User: The target is an MmcB-related DNA repair protein from Alphaproteobacteria: MEQTDVMSLDDTASAANPRIDDAQALMRGAARLLWHMGFSAIPEFILPDGRRADLAALGRKGEIIIVEIKSGIADFRADSKWTNYAGYCDRLYFAVSERFPRDVIPDDAGLIIADGFGGAIIRESPVLTLAPARRKALTLRFARAAADRLMRVGEPGTDTSPASA

The starting binder is a nanobody: QVQLVETGGGLVQAGGSLRLSCATSGFTISTKYLGWYRQAPGKERELVASILSGGRPYYADSVKGRFTISRDNAKNTISLEMNSLKPDDTAVYYCNIQSISLDGGDNWGQGTQVTVSS

The two are predicted to dock like this:
Amino acid sequence: MEQTDVMSLDDTASAANPRIDDAQALMRGAARLLWHMGFSAIPEFILPDGRRADLAALGRKGEIIIVEIKSGIADFRADSKWTNYAGYCDRLYFAVSERFPRDVIPDDAGLIIADGFGGAIIRESPVLTLAPARRKALTLRFARAAADRLMRVGEPGTDTSPASA
Amino acid sequence: QVQLVETGGGLVQAGGSLRLSCATSGFTISTKYLGWYRQAPGKERELVASILSGGRPYYADSVKGRFTISRDNAKNTISLEMNSLKPDDTAVYYCNIQSISLDGGDNWGQGTQVTVSS
Repeated sequence: MEQTDVMSLDDTASAANPRIDDAQALMRGAARLLWHMGFSAIPEFILPDGRRADLAALGRKGEIIIVEIKSGIADFRADSKWTNYAGYCDRLYFAVSERFPRDVIPDDAGLIIADGFGGAIIRESPVLTLAPARRKALTLRFARAAADRLMRVGEPGTDTSPASA
Repeated sequence: QVQLVETGGGLVQAGGSLRLSCATSGFTISTKYLGWYRQAPGKERELVASILSGGRPYYADSVKGRFTISRDNAKNTISLEMNSLKPDDTAVYYCNIQSISLDGGDNWGQGTQVTVSS
């Protein structure tokens, strides 16, 4: 049982605590925000180059949004791959907690402040260039990923993702 | 038809206070994420404060501790109380539903001018 740091959650008790992962709370809040704005979001979306986005969302008119969850400054400094997502979306946001030091976040990406209940877009993302052929491929990949995950929920015991065609 | 109308702007000396109001119609205010935005000349519009459906507020760093957003569901209004105003707060202030749009969106009202003199 790790719960030993001074900065750990004082109101958490044991390893069985169901809600001690700040990244999961940020994920839920960001997803709820996107859903209220009319987007469909899935976590851990695998891009055509094999990279995994924390959240990907698809809008009613084909808008593609990527959100990268940063729960701490060490997480952000260690993860320089955010620039690699810019070619796979119309807008890119970082989602952080209200206590996150915002001045380390690049000026050329959007900013979401979130918690487990929702969030707000504090800084708009610029509109990024997304090639039409790539938009089509991403939309199909999103649809297939969502459909495959839905089938796994209805088919207990199929934890391993099948090889894509 | 969704409508949002801003009032309460004006001229105030630095250090002063203003209270903005946003009258809304055409939707249930508690079901939307609403925000106050501002746009200074030559700058892009920025979110200043937001309020979630559950009532939890979020603020831009530049106004945190000075501005307070509130919502009155019975009156279909949101408000922005602005204290300790600075010349840098000078802008046209708008309220709107938070959204992501690639086409720029044209739902913005006329806004209300806030001018803070030094």

Where do they meet?

Reply: The binder's CDR1 and CDR2 lie over the target's strands from Ile113 to Ile122 and the helix bearing Leu33 and His36. CDR3 reaches a hydrophobic patch around target Phe39. Numbering is sequential along each chain, without an antibody scheme. All structures and binding effects here are computed predictions, not laboratory measurements.

User: Call the best design so far the template. The first step makes two binder replacements, Tyr59Trp and Ile100Arg. Tyr59 in CDR2 grazes target Arg102, while Ile100 in CDR3 nestles among target Met37, Phe39, Ile65, Tyr93 and Ile121. Is this variant predicted to be the better binder?

Reply: No, it is predicted worse, and its placement is uncertain. A charge probably suits that hydrophobic patch poorly, though the two effects cannot be separated.

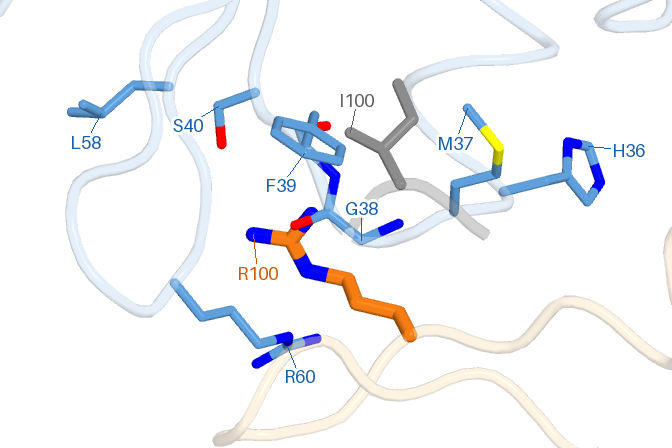
Ile100Arg is overlaid on the template's pose, old side chain gray and new orange, with target residues including Met37 and Phe39 in blue. The close-ups each come from a single predicted structure, whose polar contacts are dashed; the description keeps to bonds found in a majority of the models.

User: Arg56 in CDR2 forms a salt bridge with target Asp115. Would Arg56Glu outcompete the template?

Reply: No, it is expected to lose. No reliable arrangement emerges, but glutamate would plausibly be repelled by target Asp115 and nearby Glu98.

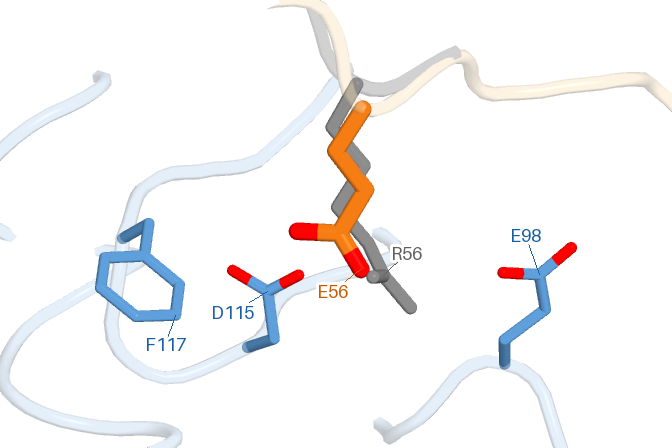
Arg56Glu is overlaid on the template's pose near target Glu98 and Asp115.

User: Next come Arg56Lys, Tyr58Phe and Ser101Arg. Near the Arg56 bridge, Tyr58 rests against target Ile113, Gly119 and Ala120 and hydrogen-bonds to target Asp115 and the Gly118 backbone. In CDR3, Ser101's backbone bonds to target Arg91. Do these improve complementarity?

Reply: No, predicted binding worsens, with the new contacts unresolved. Phenylalanine lacks tyrosine's bonding hydroxyl, and arginine might repel target Arg91, but neither cause is isolated.

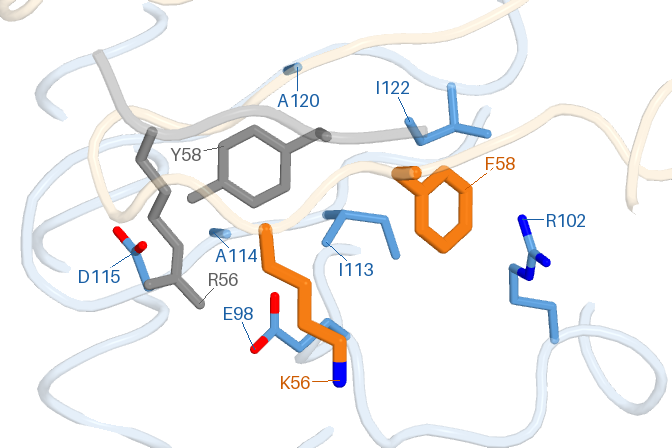
Tyr58Phe and Arg56Lys appear with target Ile113, Asp115 and Ala120.

User: Should Ser101Glu alone, at that backbone link to target Arg91, be considered a downgrade?

Reply: Yes, a predicted downgrade, with no dependable pose. Glutamate could make the same backbone bond, so the contacts do not explain the loss.

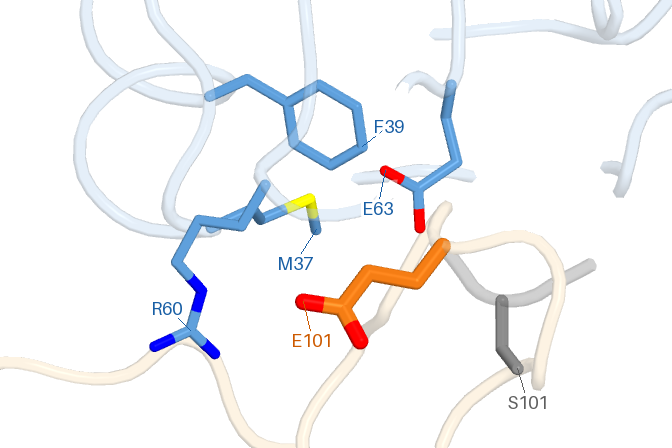
Ser101Glu appears with target Phe39, Arg60 and Glu63.

User: Take Tyr33Ala, Ser50Tyr and Tyr58Phe. Tyr33 in CDR1 leans on target Leu33, His36 and Gly119, Ser50 in CDR2 brushes target Ala120, and Tyr58 bonds to target Asp115. Is this predicted to bind better?

Reply: No, worse, and the geometry is doubtful. One possibility is that tyrosine is too bulky for position 50.

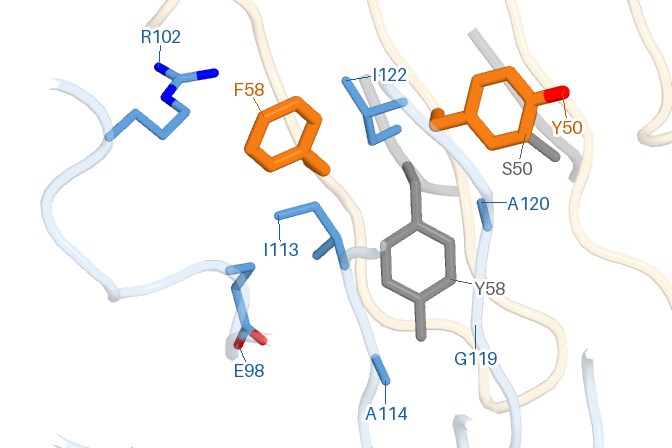
Tyr58Phe and Ser50Tyr appear with target Ile113, Ala120 and Ile122.

User: Arg56His, Tyr58His and Ser101Lys alter both partners of target Asp115 and the residue bonded to target Arg91. Would this variant outcompete the template?

Reply: No, it is predicted to lose. It cannot be placed reliably, though the shorter histidines may fail to reproduce the bonds to Asp115.

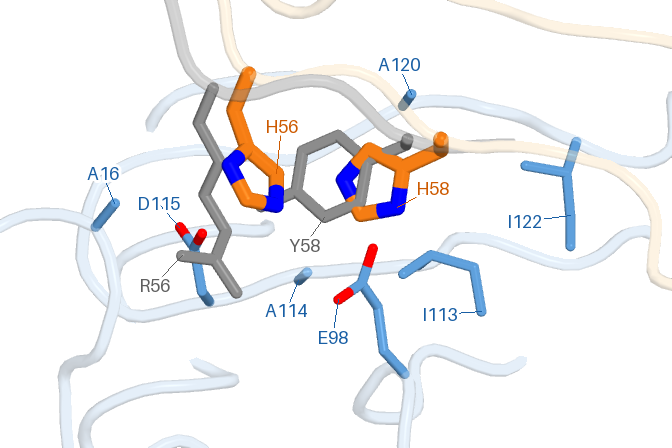
Tyr58His and Arg56His appear with target Glu98, Ile113 and Asp115.

User: Consider Tyr33Thr, Tyr58Ile and Ile100Met. The tyrosines both touch target Gly119, and Ile100 occupies the hydrophobic patch. Does complementarity improve?

Reply: No, modelled binding worsens, without a trustworthy structure. Flexible methionine may fit the patch less snugly, but any of the three could contribute.

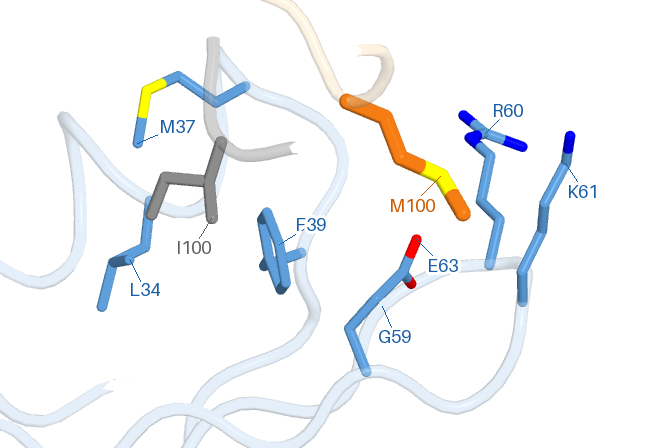
Ile100Met is overlaid on the template's pose near target Leu34, Met37 and Phe39.

User: Tyr33Thr with Arg56Met replaces the ring against target His36 and the bridge to target Asp115. Is that a downgrade?

Reply: Yes, a computed downgrade. The new contacts are unclear, though losing the bridge with no new partner for Asp115 may be the cost.

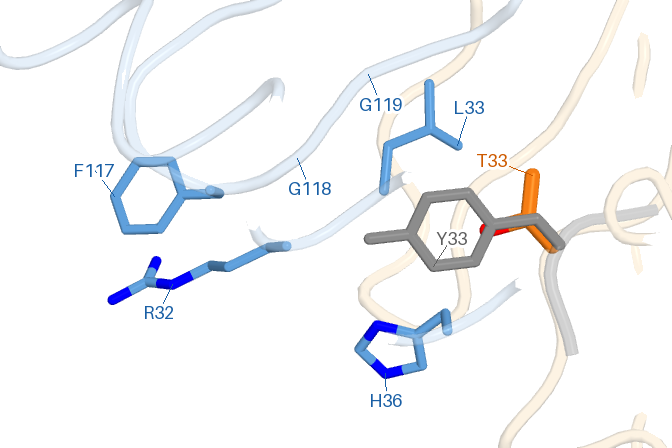
Tyr33Thr is overlaid on the template's pose near target Leu33, His36 and Gly119.

User: Tyr58Phe and Tyr59Ser change one residue bonded to target Asp115 and another skimming target Arg102. Is this the better binder?

Reply: No, it is predicted worse, with an unsettled pose. The missing hydroxyl at 58 may matter, as may the missing ring at 59.

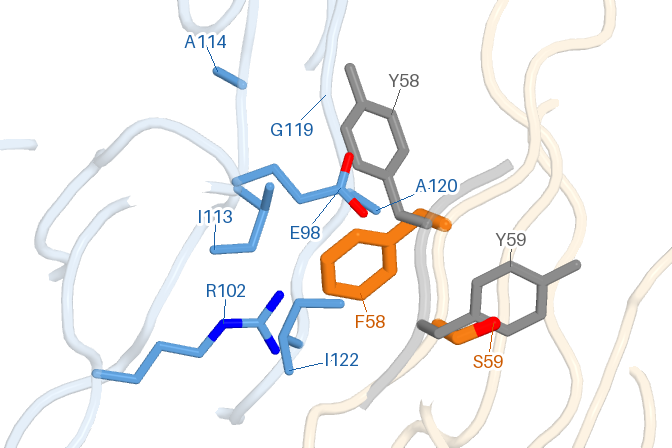
Tyr58Phe and Tyr59Ser are overlaid on the template's pose near target Arg102 and Ile113.

User: Ser50 only just reaches target Ala120. Would Ser50Pro outcompete the template?

Reply: Plausibly not; they look evenly matched in prediction, so the template stays. Proline seems tolerated, although its contacts cannot be assigned.

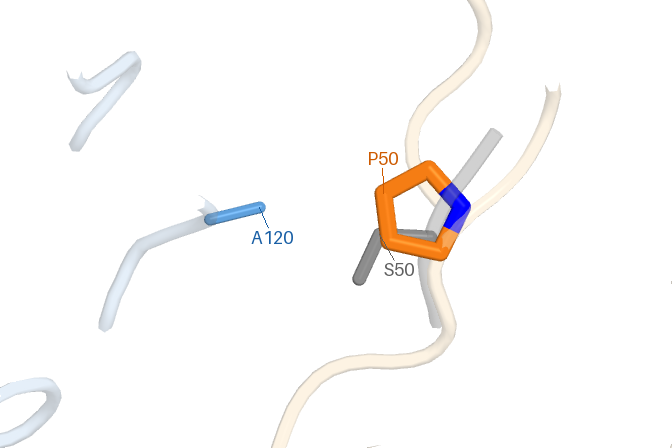
Ser50Pro appears with target Ala120.

User: Tyr33Arg and Ser50Gly replace the ring on target Leu33 and His36 and the serine by target Ala120. Do they improve the fit?

Reply: No, predicted binding worsens, and the docking is uncertain. Arginine may be unwelcome near target Arg32, or glycine may loosen the binder's backbone.

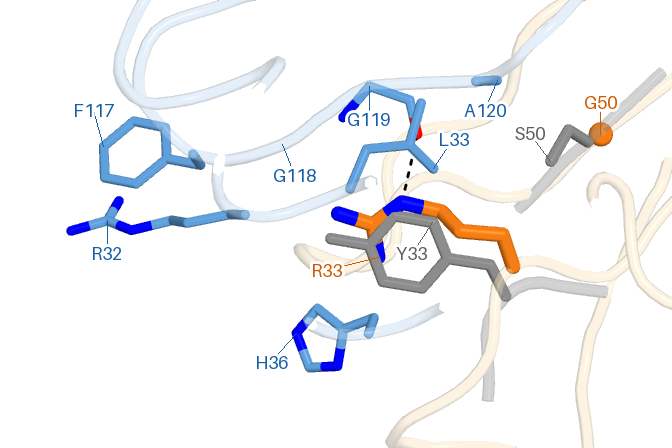
Tyr33Arg and Ser50Gly appear with target Arg32, His36 and Ala120.

User: Tyr58Arg and Ser101Asn change residues touching target Ile113 and Arg91, respectively. Should this count as a downgrade?

Reply: Yes, by prediction, with no clear binding mode. Arginine may be a poor cover for nonpolar Ile113, though asparagine could share the blame.

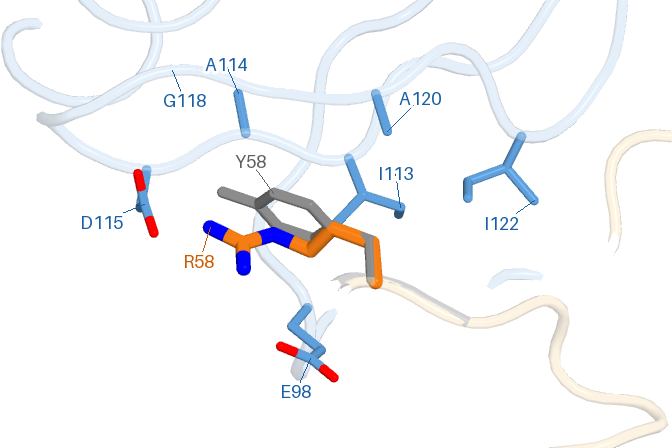
Tyr58Arg is overlaid on the template's pose near target Glu98, Ile113 and Asp115.

User: Arg56Leu, Tyr58Phe and Tyr59Phe alter both partners of target Asp115 and the light contact with target Arg102. Is this predicted to bind better?

Reply: No, worse. The structure is too doubtful to read, but these nonpolar side chains would presumably leave Asp115 without a bonding partner.

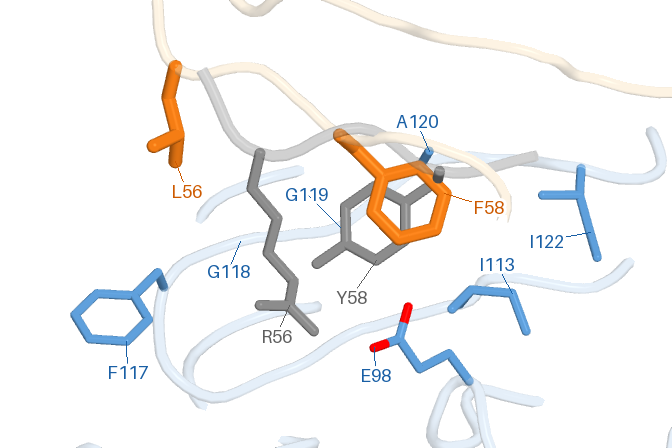
Tyr58Phe and Arg56Leu appear with target Ile113, Phe117 and Gly118.

User: This step pairs Tyr33Thr with Leu52Ser. Tyr33 meets target Leu33, His36 and Gly119, and Leu52 in CDR2 lies against target Gly118. Would it outcompete the template?

Reply: Yes, it is predicted to, and it becomes the template. Thr33 hydrogen-bonds to the target's Gly119 backbone and contacts Ala120, while Ser52 grazes Gly119. Binder Lys32 gains a bond to the backbone of target His36. Smaller side chains may let the loops settle against the target's backbone. Tyr33Thr also appears in two losing combinations, so any benefit seems to depend on its company.

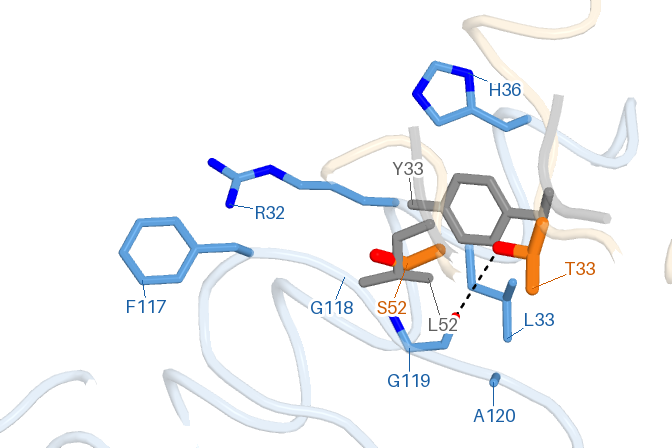
Tyr33Thr and Leu52Ser appear with target His36, Gly118, Gly119 and Ala120.

User: In this template, Arg56 still bridges to target Asp115. Does Arg56Met improve complementarity?

Reply: No, predicted binding becomes far worse, with no credible pose. Methionine cannot form the bridge, which probably leaves Asp115 unsatisfied.

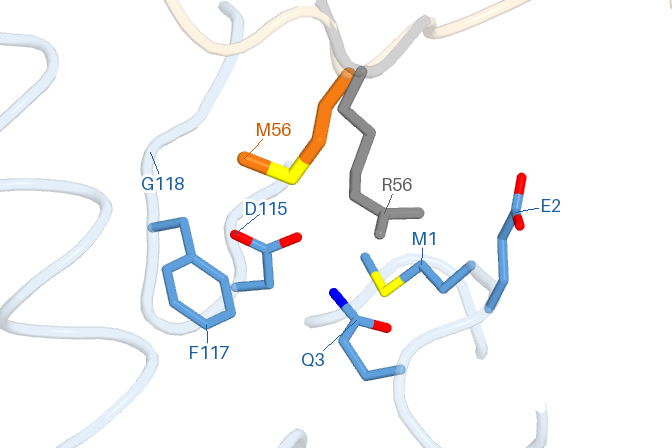
Arg56Met is overlaid on the template's pose near target Asp115 and Phe117.

User: Now take Ser52Asn, Arg56Met and Tyr58Leu. Ser52 skims target Gly119, Arg56 pairs with target Asp115, and Tyr58 covers target Ile113, Gly119 and Ala120. Is this a downgrade?

Reply: No, it is a large predicted upgrade, and all three enter the template. Asn52 hydrogen-bonds to target Asp115 and touches Gly119, Met56 lies against Asp115, and Leu58 contacts target Glu98 and Ile113. Binder Ser53 gains a bond to the backbone of target Phe117. Since Arg56Met alone does badly, asparagine plausibly takes over as the aspartate's polar partner, although its share cannot be separated from leucine's.

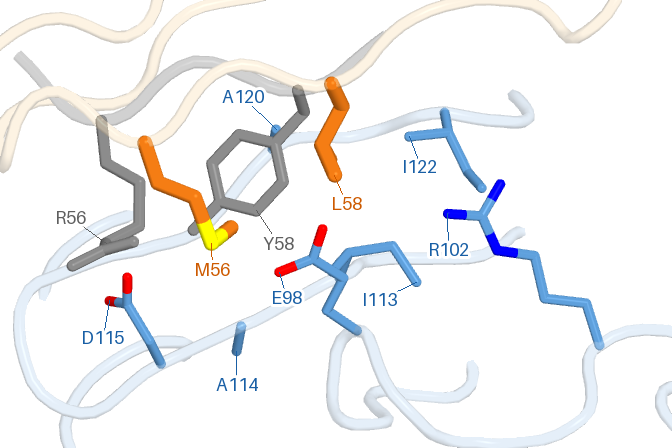
Tyr58Leu and Arg56Met appear with target Glu98, Ile113 and Asp115.

User: Ser50 still has only a glancing contact with target Ala120. Is Ser50Pro predicted to be the better binder here?

Reply: Yes, it is predicted better and is carried forward. Pro50 sits against Ala120, and binder Asn52 adds contact with target Gly118. The compact nonpolar ring probably suits alanine's methyl group. The same replacement is neutral on the starting design, suggesting that its value depends on the reshaped surroundings.

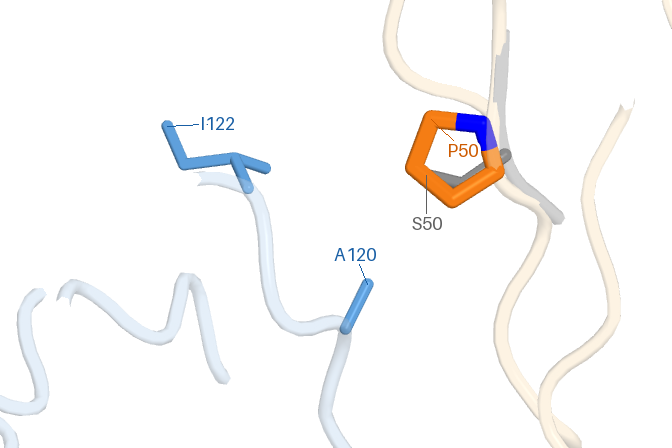
Ser50Pro appears with target Ala120 and Ile122.

User: Leu58 touches target Glu98 and Ile113, and Ser101 keeps its backbone bond to target Arg91. Would Leu58Arg with Ser101Arg outcompete the template?

Reply: No, it is expected to lose by a wide margin. The binder shifts, with Arg58 against target Ile113 and Ile122. Arg101 scarcely reaches target Arg91, and binder Leu102 loses its contact there. Charge on a nonpolar surface, repulsion from Arg91, or both may be responsible.

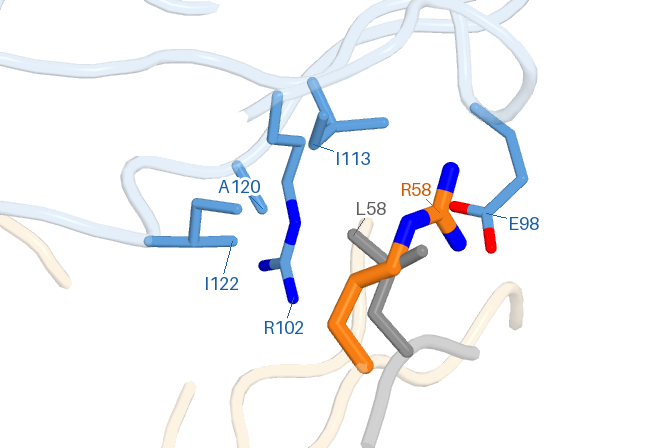
Leu58Arg appears with target Glu98, Ile113 and Ile122.

User: Which design is best overall?

Reply: The one carrying Tyr33Thr, Ser50Pro, Leu52Asn, Arg56Met and Tyr58Leu. Its interface is confidently modelled, and it is predicted to bind far better than the start.

Its sequence is: QVQLVETGGGLVQAGGSLRLSCATSGFTISTKTLGWYRQAPGKERELVAPINSGGMPLYADSVKGRFTISRDNAKNTISLEMNSLKPDDTAVYYCNIQSISLDGGDNWGQGTQVTVSS

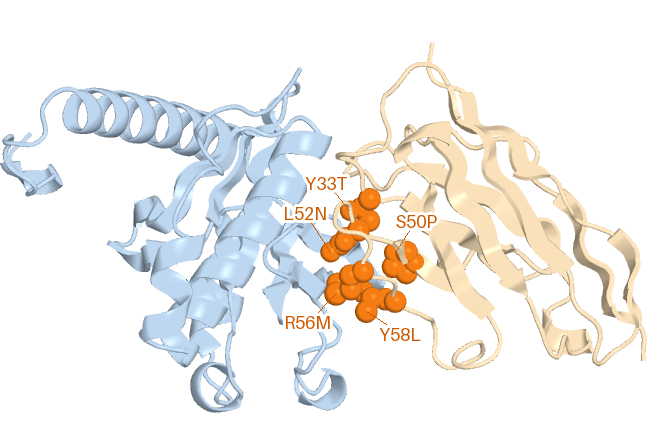
The whole complex shows the target in pale blue and the binder in pale orange, with side chains that differ from the start as orange spheres.

User: What does this target want from a binder?

Reply: The predictions favor compact side chains against the target's stretch from Phe117 to Ala120: threonine at binder position 33 and serine at 53 for backbone hydrogen bonds, and proline at 50 for nonpolar contact. Target Asp115 appears to need a polar partner, either Arg56 or, in the best combination, Asn52 alongside Met56 and Leu58.

The favored design also keeps CDR3 intact. Gln98 bonds to the backbone of target Ile121, Ile100 fills the hydrophobic patch, and Ser101 and Leu102 hold target Arg91. Framework Leu47 covers target Ile122.

The predictions disfavor glutamate at 56 or 101, and removing the salt bridge with nothing in its place. Combinations with arginine at 33, 58, 100 or 101 also fare poorly, as does every variant that replaces Ser101. Replacements in CDR1 and CDR2 are best judged together, since one that is neutral or harmful alone can belong to a favored set.